# Sequence edits to a nanobody against the DUF167 domain-containing protein of *Anaerolinea thermolimosa*

Target, DUF167 domain-containing protein: MKMRKNKASRFHDGQAGAAITVSVTQNASRNEIHAVQENGLIEVRLTEKNPGRVNEALLAFLGGILGGAAHPLEIVAGIQSSEKLVTILGLSAEQVQEKILAQIPHQ

Starting nanobody: QVQLQESGGGLVQAGGSLRLSCAASGSSFGILAMGWYRQAPGKQREFVAISFSSGTELAGSVKGRFTISRDNAKNTVYLQMNSLEPEDTAVYYCNVLRGFFFYWGQGTQVTVSA

The two are predicted to dock like this:
Amino acid sequence: MKMRKNKASRFHDGQAGAAITVSVTQNASRNEIHAVQENGLIEVRLTEKNPGRVNEALLAFLGGILGGAAHPLEIVAGIQSSEKLVTILGLSAEQVQEKILAQIPHQ
Amino acid sequence: QVQLQESGGGLVQAGGSLRLSCAASGSSFGILAMGWYRQAPGKQREFVAISFSSGTELAGSVKGRFTISRDNAKNTVYLQMNSLEPEDTAVYYCNVLRGFFFYWGQGTQVTVSA
Repeated sequence: MKMRKNKASRFHDGQAGAAITVSVTQNASRNEIHAVQENGLIEVRLTEKNPGRVNEALLAFLGGILGGAAHPLEIVAGIQSSEKLVTILGLSAEQVQEKILAQIPHQ
Repeated sequence: QVQLQESGGGLVQAGGSLRLSCAASGSSFGILAMGWYRQAPGKQREFVAISFSSGTELAGSVKGRFTISRDNAKNTVYLQMNSLEPEDTAVYYCNVLRGFFFYWGQGTQVTVSA
């Protein structure tokens, strides 16, 4: 876990931030949300090839989907794993779910 | 809905150990992660440990002293706390991520005396 100086932006009682669990595949042909499993696990593909830069690439990609400048994102678990837990401040779980599912072609 | 039942808190001398447990009742479908956070008086709630499908993570301040384990058959997460220090004094909260939603327990007090 990478330690952050602003611990107040993390999980707070009564202000539970939204959280997602993602499974990241690197070295893909494009950045995309590939699928969301029925249990809620989000399959993310990233073009980034360097394992040391994948976390930054993930947060930038998710930030573009979730409005990250207004809604800070943080990887709170799985820093060195393909499966990661990401928290999002200032959005409800319903709002995050809606934004993520909008990335999946509905067919 | 997930209902969480925490137990195992208490008063212990520095250097001692406690084992926290938290059982999730209701449907287990979609439980992606179970973990522990803590909140000391006057401080923000902070991450302690989490267990999810690919493994576990612990906060740096507790690595080497705490371990987290999970019994999936019982939907129960455990926090083994060894070599406790007064700075570990806090209310410890269980949490569960199911789908896109966090659920929180009511908390259990851990007090470590010098």

Both the structures and the reported effects on binding are computed, not measured in an experiment. Residues are numbered sequentially along each chain.

## F52L, S54D and L97P

This variant carries three swaps: F to L at position 52 and S to D at position 54, both in CDR2, and P for L at position 97 in CDR3. In the parent sequence, F52 lies against the target's A77, G78 and E83. S54 hydrogen-bonds to the target's S81 and touches E83, and L97 covers the target's A19.

With all three swaps in place, the binder is predicted to underperform the parent sequence, which is retained. L52 keeps only A77, P97 contacts the target's L85 instead of A19, and the whole pose shifts. D54 still bonds to S81, but its negative charge now sits near the target's acidic E83. Lost aromatic surface and like-charge repulsion are plausible contributors, though the three swaps cannot be separated.

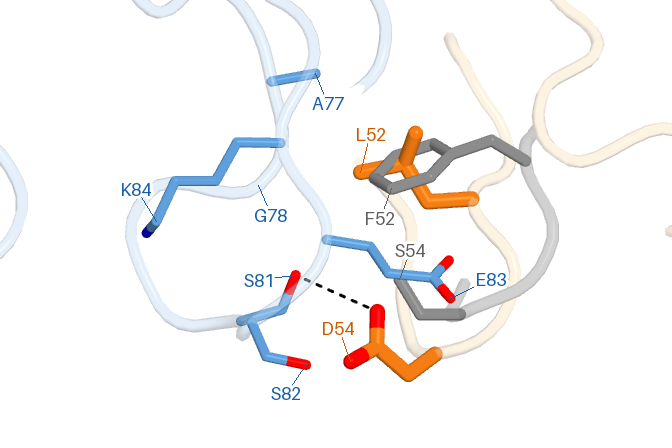
Close-up of F to L at position 52 and S to D at position 54, with the old side chains in gray, the new ones in orange and target residues including A77, G78, S81 and E83 in blue. Throughout, dashed lines are the polar contacts of just the one model drawn; the text goes by what most predictions agree on, which may be fewer bonds.

## L32Y

The single swap is L to Y at position 32 in CDR1. L32 rests against the target's T21, N39, G40 and L41, a patch that mixes polar and greasy surface.

For L32Y against the parent sequence, the predicted binding advantage goes to the parent, which stays in place. The model does not settle on a reliable placement for this variant, so there are no new contacts to interpret. One possibility is that the bulkier, more polar tyrosine does not suit the space leucine occupies.

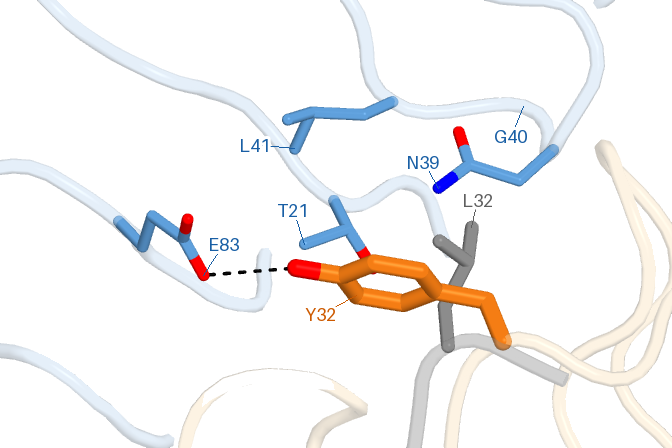
Close-up of L to Y at position 32, with target residues T21, N39, G40, L41 and E83.

## S54A and G99I

Two swaps are combined here: S to A at position 54 in CDR2 and G to I at position 99 in CDR3. S54 hydrogen-bonds to the target's S81 and touches E83, while G99 makes only slight contact with the target's N39 and G40.

Predicted binding decreases by a large margin, and the parent sequence is kept. Again the modelled complex is too uncertain for its contacts to be read. Alanine cannot make the side-chain hydrogen bond that serine makes, and isoleucine adds bulk where there was none. Either change could be responsible.

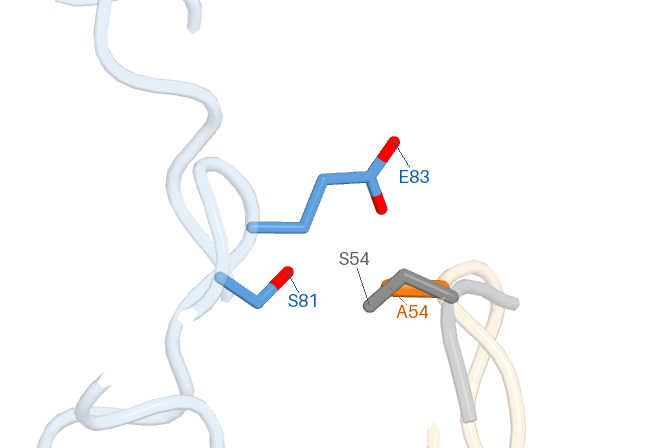
Close-up of S to A at position 54, with target residues S81 and E83.

## E57D

This variant makes one swap, E to D at position 57 in CDR2. The side chain of E57 hydrogen-bonds to the backbone of the target's G78, and it also touches A77.

The verdict is a predicted gain, and D57 is carried forward into the parent sequence. Aspartate keeps the negative charge on a shorter side chain and makes the same two contacts as glutamate. The contact pattern therefore does not explain the improvement.

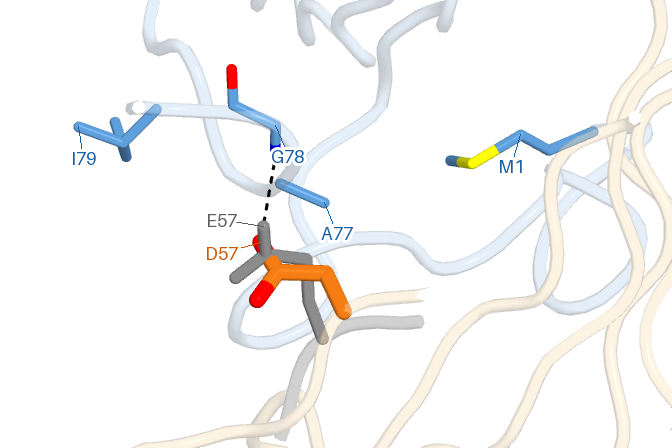
Close-up of E to D at position 57, with target residues M1, A77, G78 and I79.

## L32G and S53E

Position 32 is edited again, this time from L to G, together with S to E at position 53 in CDR2. L32 still covers the target's T21, N39, G40 and L41, whereas S53 only grazes E83.

With both swaps in place, the binder is predicted to outperform the parent sequence, and G32 and E53 are carried forward. G32 gives up nearly all of the leucine's contacts, and F29 of the binder loses its hold on the target's E38 and N39. In exchange, E53 hydrogen-bonds to N39, the backbone of S54 bonds to E83, F47 reaches V76 and F52 gains G78. The new polar and aromatic contacts may outweigh the lost leucine surface, but the pair does not show which swap matters more.

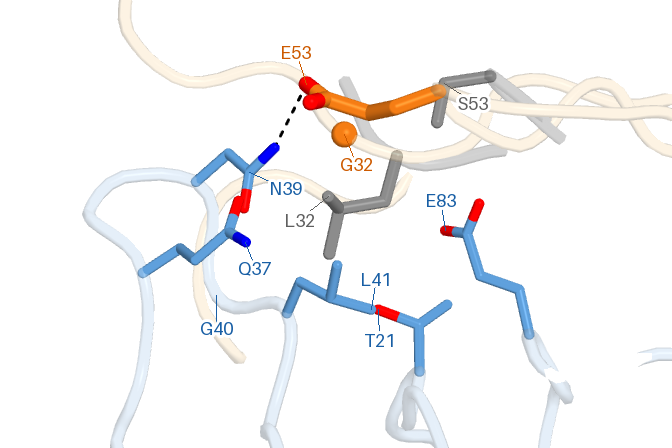
Close-up of L to G at position 32 and S to E at position 53, with target residues T21, Q37, N39, G40, L41 and E83.

## I31H, A33H and G99N

Three swaps are made together: I to H at position 31 and A to H at position 33, both in CDR1, and G to N at position 99 in CDR3. I31 only brushes the target's N39, and A33 only brushes T21. G99 forms a backbone-to-backbone hydrogen bond with N39.

Compared with the parent sequence, the variant is predicted to bind far worse, so the parent is unchanged. H33 does gain a hydrogen bond and packing against T21. However, N99 loses the backbone pairing with N39, the backbone of S54 loses its bond to E83, and the pose shifts. The added side-chain bulk may displace the loops, and the lost backbone bonds are consistent with that.

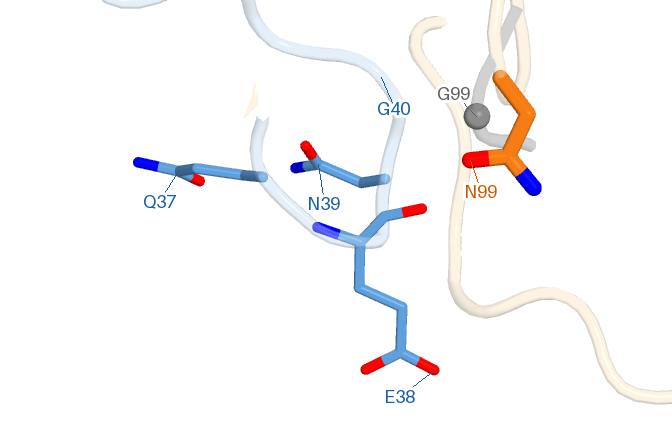
Close-up of G to N at position 99, with target residues Q37, E38, N39 and G40.

## A33T and F52M

This variant pairs A to T at position 33 with F to M at position 52. A33 barely meets the target's T21. F52 is now a broad anchor, lying against the target's T21, A77, G78, E83, K84 and L85.

The verdict is a large predicted loss, and the parent sequence stands. T33 adds only faint contact with T21 and E83. M52 keeps E83 and K84 but lets go of the other four residues, and F47 drops V76. Methionine is hydrophobic but lacks phenylalanine's flat aromatic ring, which may be why it covers less of this surface.

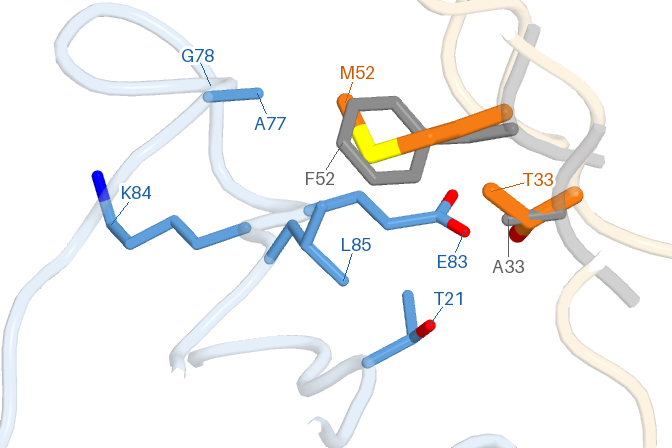
Close-up of F to M at position 52 and A to T at position 33, with target residues T21, A77, G78, E83, K84 and L85.

## I50F

The swap is I to F at position 50 in CDR2, where isoleucine packs against the target's L85.

With I50F in place, the binder is predicted to underperform the parent sequence, which is kept. F50 still covers L85, and D57 even gains contact with A77, so the contacts do not account for the result. The larger ring may simply fit less comfortably than isoleucine.

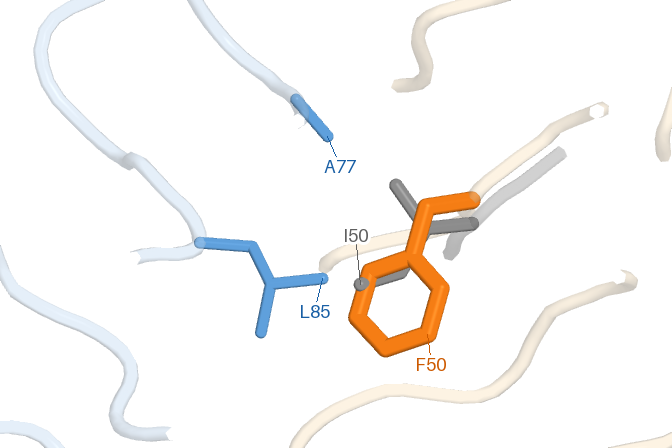
Close-up of I to F at position 50, with target residues A77 and L85.

## G30N and S54R

Two swaps are combined: G to N at position 30 in CDR1 and S to R at position 54 in CDR2. G30 only grazes the target's N39. S54 hydrogen-bonds to E83 through both its backbone and its side chain.

Predicted binding shows no clear change, and the parent sequence is retained. N30 packs against the target's E38 and N39. R54 keeps the backbone bond to E83 but not the side-chain one, while the backbones of E53 and G55 add bonds to the same glutamate. E53 gives up its bond to N39. These gains and losses may roughly cancel.

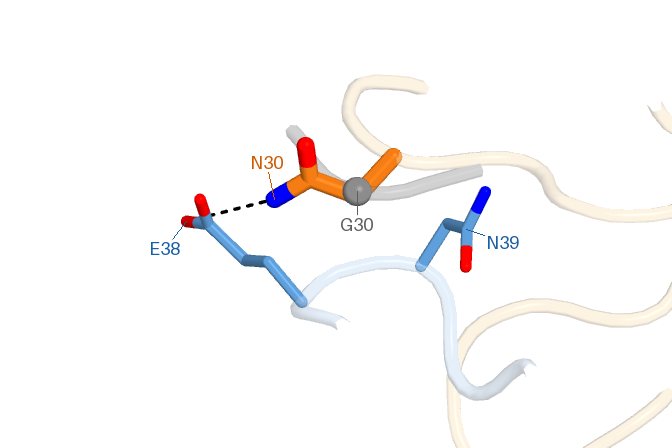
Close-up of G to N at position 30, with target residues E38 and N39.

## G30Q, S54R and R98T

Here G becomes Q at position 30, S becomes R at position 54, and R becomes T at position 98 in CDR3. G30 and R98 each make only marginal contact with the target's N39, while S54 makes its two kinds of bond to E83.

Against the parent sequence, the predicted advantage goes to the variant, and Q30, R54 and T98 are all carried forward. Q30 hydrogen-bonds to the target's E38 and packs against E38 and N39. The backbones of E53, R54 and G55 all bond to E83, E53 again loses its bond to N39, and T98 still does little. The longer, polar glutamine may help by engaging E38, but the contribution of R98T is not isolated.

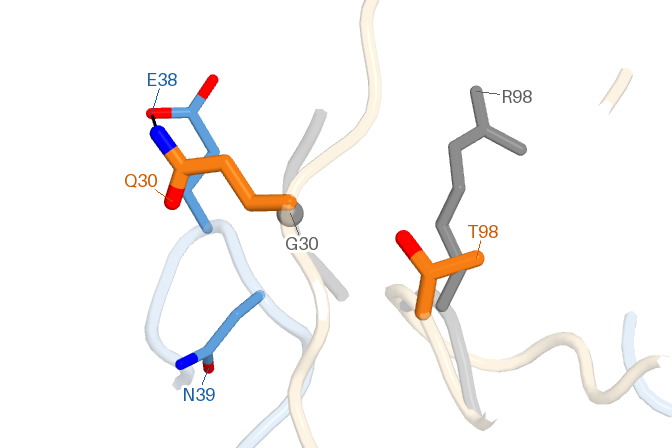
Close-up of G to Q at position 30 and R to T at position 98, with target residues E38 and N39.

## Q30N, A33T and G55T

This variant makes three swaps: Q to N at position 30, A to T at position 33 and G to T at position 55 in CDR2. Q30 bonds to E38 and packs on E38 and N39, A33 lightly touches T21, and the backbone of G55 bonds to E83.

The binder is predicted to match the parent sequence, which remains the reference. N30 is reduced to a faint contact with N39. T33 hydrogen-bonds to T21, and T55 bonds to S81 and E83 while keeping its backbone bond. E53 also regains N39. The new polar contacts may offset what is lost at position 30.

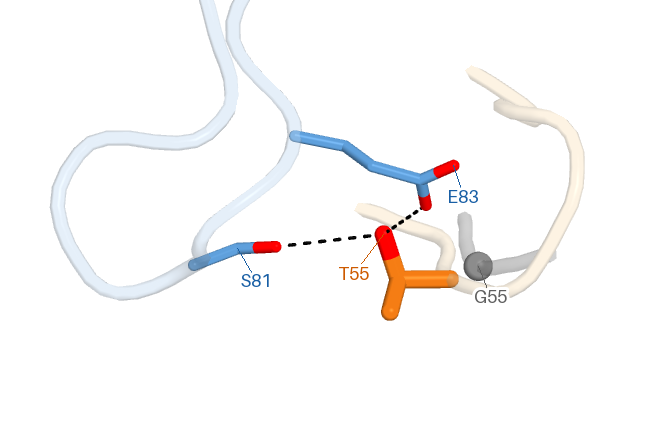
Close-up of G to T at position 55, with target residues S81 and E83.

## F52Q, D57N and F101Q

Three swaps are made: F to Q at position 52, D to N at position 57 and F to Q at position 101 in CDR3. F52 covers its broad patch from T21 to L85, D57 bonds to the backbone of G78, and F101 lies against the target's A93 and E94.

The verdict is a large predicted loss, and the parent sequence is unchanged. No dependable placement emerges from the model. Two aromatic side chains become polar and one negative charge is removed, so a loss of hydrophobic contact is a reasonable inference, though no single swap can be blamed.

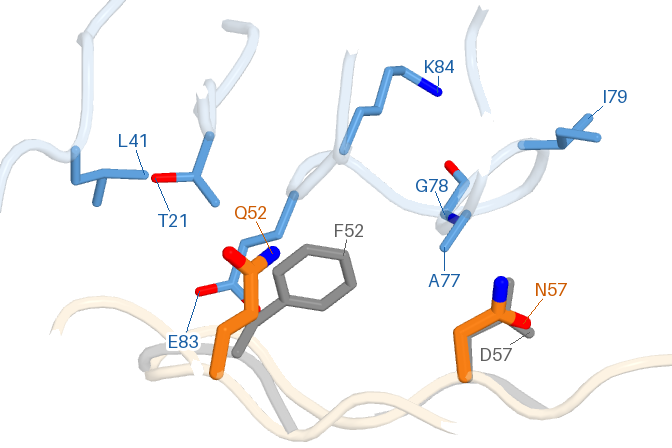
Close-up of F to Q at position 52 and D to N at position 57, with the variant laid onto the earlier design's pose and target residues including A77, G78, E83 and K84.

## A33T and G55T

The swaps are A to T at position 33 and G to T at position 55, with Q30 left in place. A33 lightly touches T21, and the backbone of G55 bonds to E83.

For this pair against the parent sequence, predicted binding is a tie, and the parent is kept. T33 packs against T21, and T55 adds side-chain bonds to S81 and E83 while keeping its backbone bond. These extra contacts bring no visible predicted benefit.

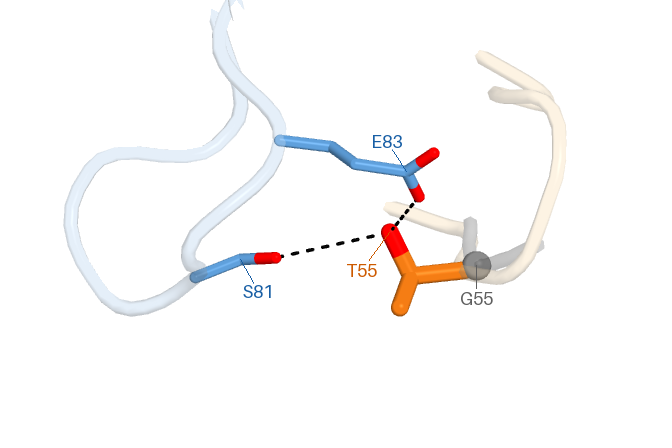
Close-up of G to T at position 55, with target residues S81 and E83.

## Q30N and F52M

This variant combines Q to N at position 30 with F to M at position 52. Q30 engages E38 and N39, and F52 spans T21, A77, G78, E83, K84 and L85.

With both swaps in place, the binder is predicted to underperform the parent sequence, which stays. N30 still packs on E38 and N39 but loses the hydrogen bond to E38. M52 no longer touches A77, G78 or L85, and the backbone of G55 loses its bond to E83. The smaller area covered at position 52 may contribute.

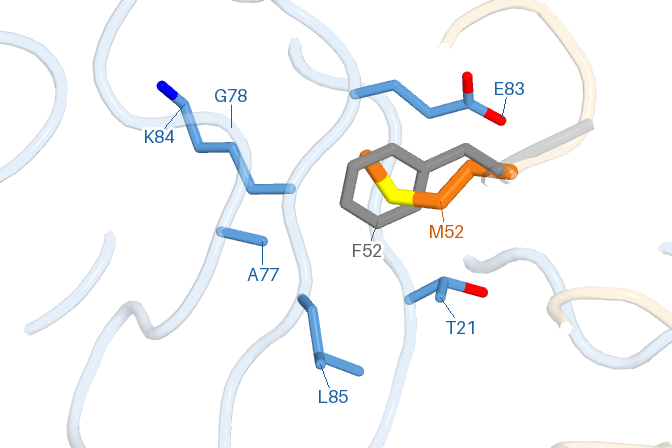
Close-up of F to M at position 52, with target residues T21, A77, G78, E83, K84 and L85.

## Q30N and A33T

Here Q becomes N at position 30 and A becomes T at position 33. Q30 bonds to E38 and packs on E38 and N39, while A33 only brushes T21.

Predicted binding is about the same, and the parent sequence remains. N30 keeps its packing on N39 but loses E38, and T33 now packs on T21. A small loss at one position may be balanced by a small gain at the other.

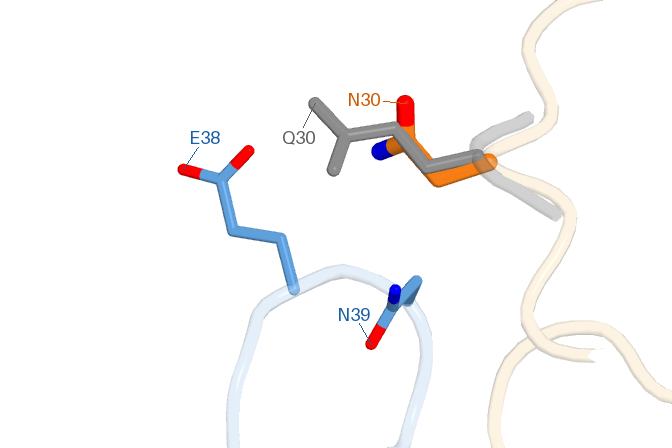
Close-up of Q to N at position 30, with target residues E38 and N39.

## F52M

The swap F to M at position 52 is now made alone. F52 retains its six contacts on the target, from T21 to L85.

The verdict is a predicted loss, and the parent sequence is kept. M52 holds only E83 and K84, and the backbone of G55 loses its bond to E83. R45 gains contacts with the target's H12 and D57 gains A77, but these do not compensate. With no other swap present, the result supports a preference for the aromatic ring.

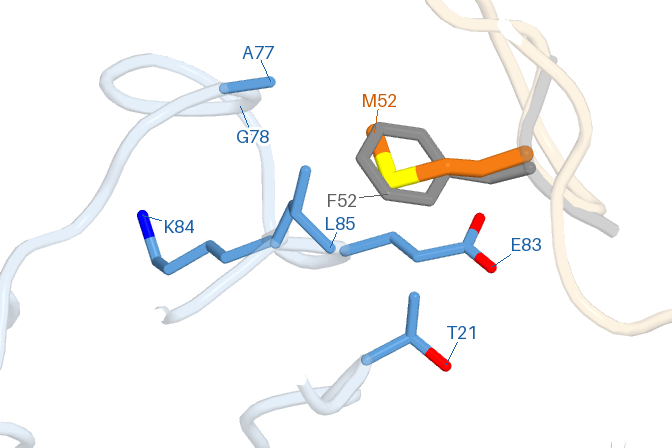
Close-up of F to M at position 52, with target residues T21, A77, G78, E83, K84 and L85.

## G55T

The swap G to T at position 55 is also made alone. The backbone of G55 hydrogen-bonds to the target's E83.

Predicted binding decreases by a large margin, so the parent sequence stands. T55 bonds to S81 and E83 through its side chain, and E53 gains N39 and L41. In return, the backbone bonds of residues 53 and 55 to E83 disappear, and F52 loses A77 and G78. Those losses may explain the drop, but the contacts do not show why the same swap is tolerated alongside A33T.

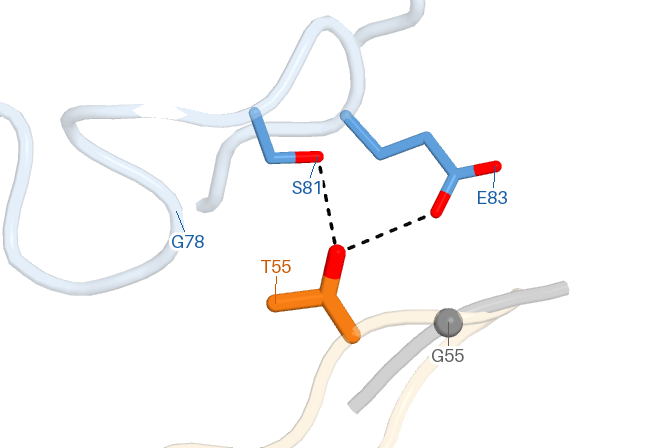
Close-up of G to T at position 55, with target residues G78, S81 and E83.

## Overall best design

The best design overall is the parent sequence as it stands after G30Q, S54R and R98T. Relative to the start it carries Q30, G32, E53, R54, D57 and T98, and it is predicted to bind far better.

Final nanobody: QVQLQESGGGLVQAGGSLRLSCAASGSSFQIGAMGWYRQAPGKQREFVAISFERGTDLAGSVKGRFTISRDNAKNTVYLQMNSLEPEDTAVYYCNVLTGFFFYWGQGTQVTVSA

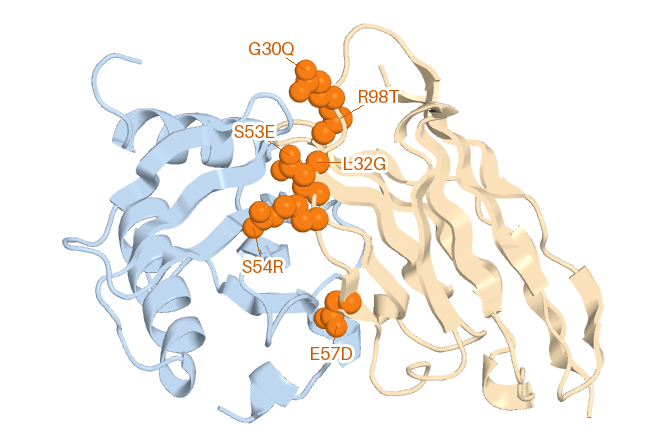
The whole final complex, with the target in pale blue, the binder in pale orange and the side chains that differ from the start as orange spheres.

## What this target wants from a binder

The predictions favor a large aromatic side chain at position 52, facing the target's T21, A77, G78, E83, K84 and L85. Methionine is predicted to be worse even on its own, and leucine and glutamine appear only in losing combinations. In CDR3, F100 covers the target's I20, V36, I42 and V96, while F101 lies on A93 and E94. F100 is never varied, and F101 is varied only alongside other swaps, so keeping both aromatic is a cautious choice based mainly on their contacts.

Around the target's E83, the modelled contacts favor a CDR2 loop that presents its backbone, through residues 53, 54 and 55. Arginine is accepted at position 54, while aspartate and alanine appear there only in losing combinations. Glycine is the safer choice at position 55, since threonine is predicted to be much worse alone yet neutral beside T33. At position 57, a short acidic side chain reaching the backbone of G78 is favored over glutamate.

Near the target's E38 and N39, a polar side chain at position 30 looks useful. Glutamine arrives in an improved combination, and asparagine holds level in some pairings. Position 32 tolerates glycine when E53 is present, whereas tyrosine is predicted to be worse than leucine. Position 50 favors isoleucine over phenylalanine.

The predictions advise against bulk at position 99, where glycine pairs with the backbone of N39, although both replacements were tested only with other swaps. More broadly, extra hydrogen bonds do not guarantee a predicted gain, especially when they cost the contacts of F52 or the backbone bonds to E83.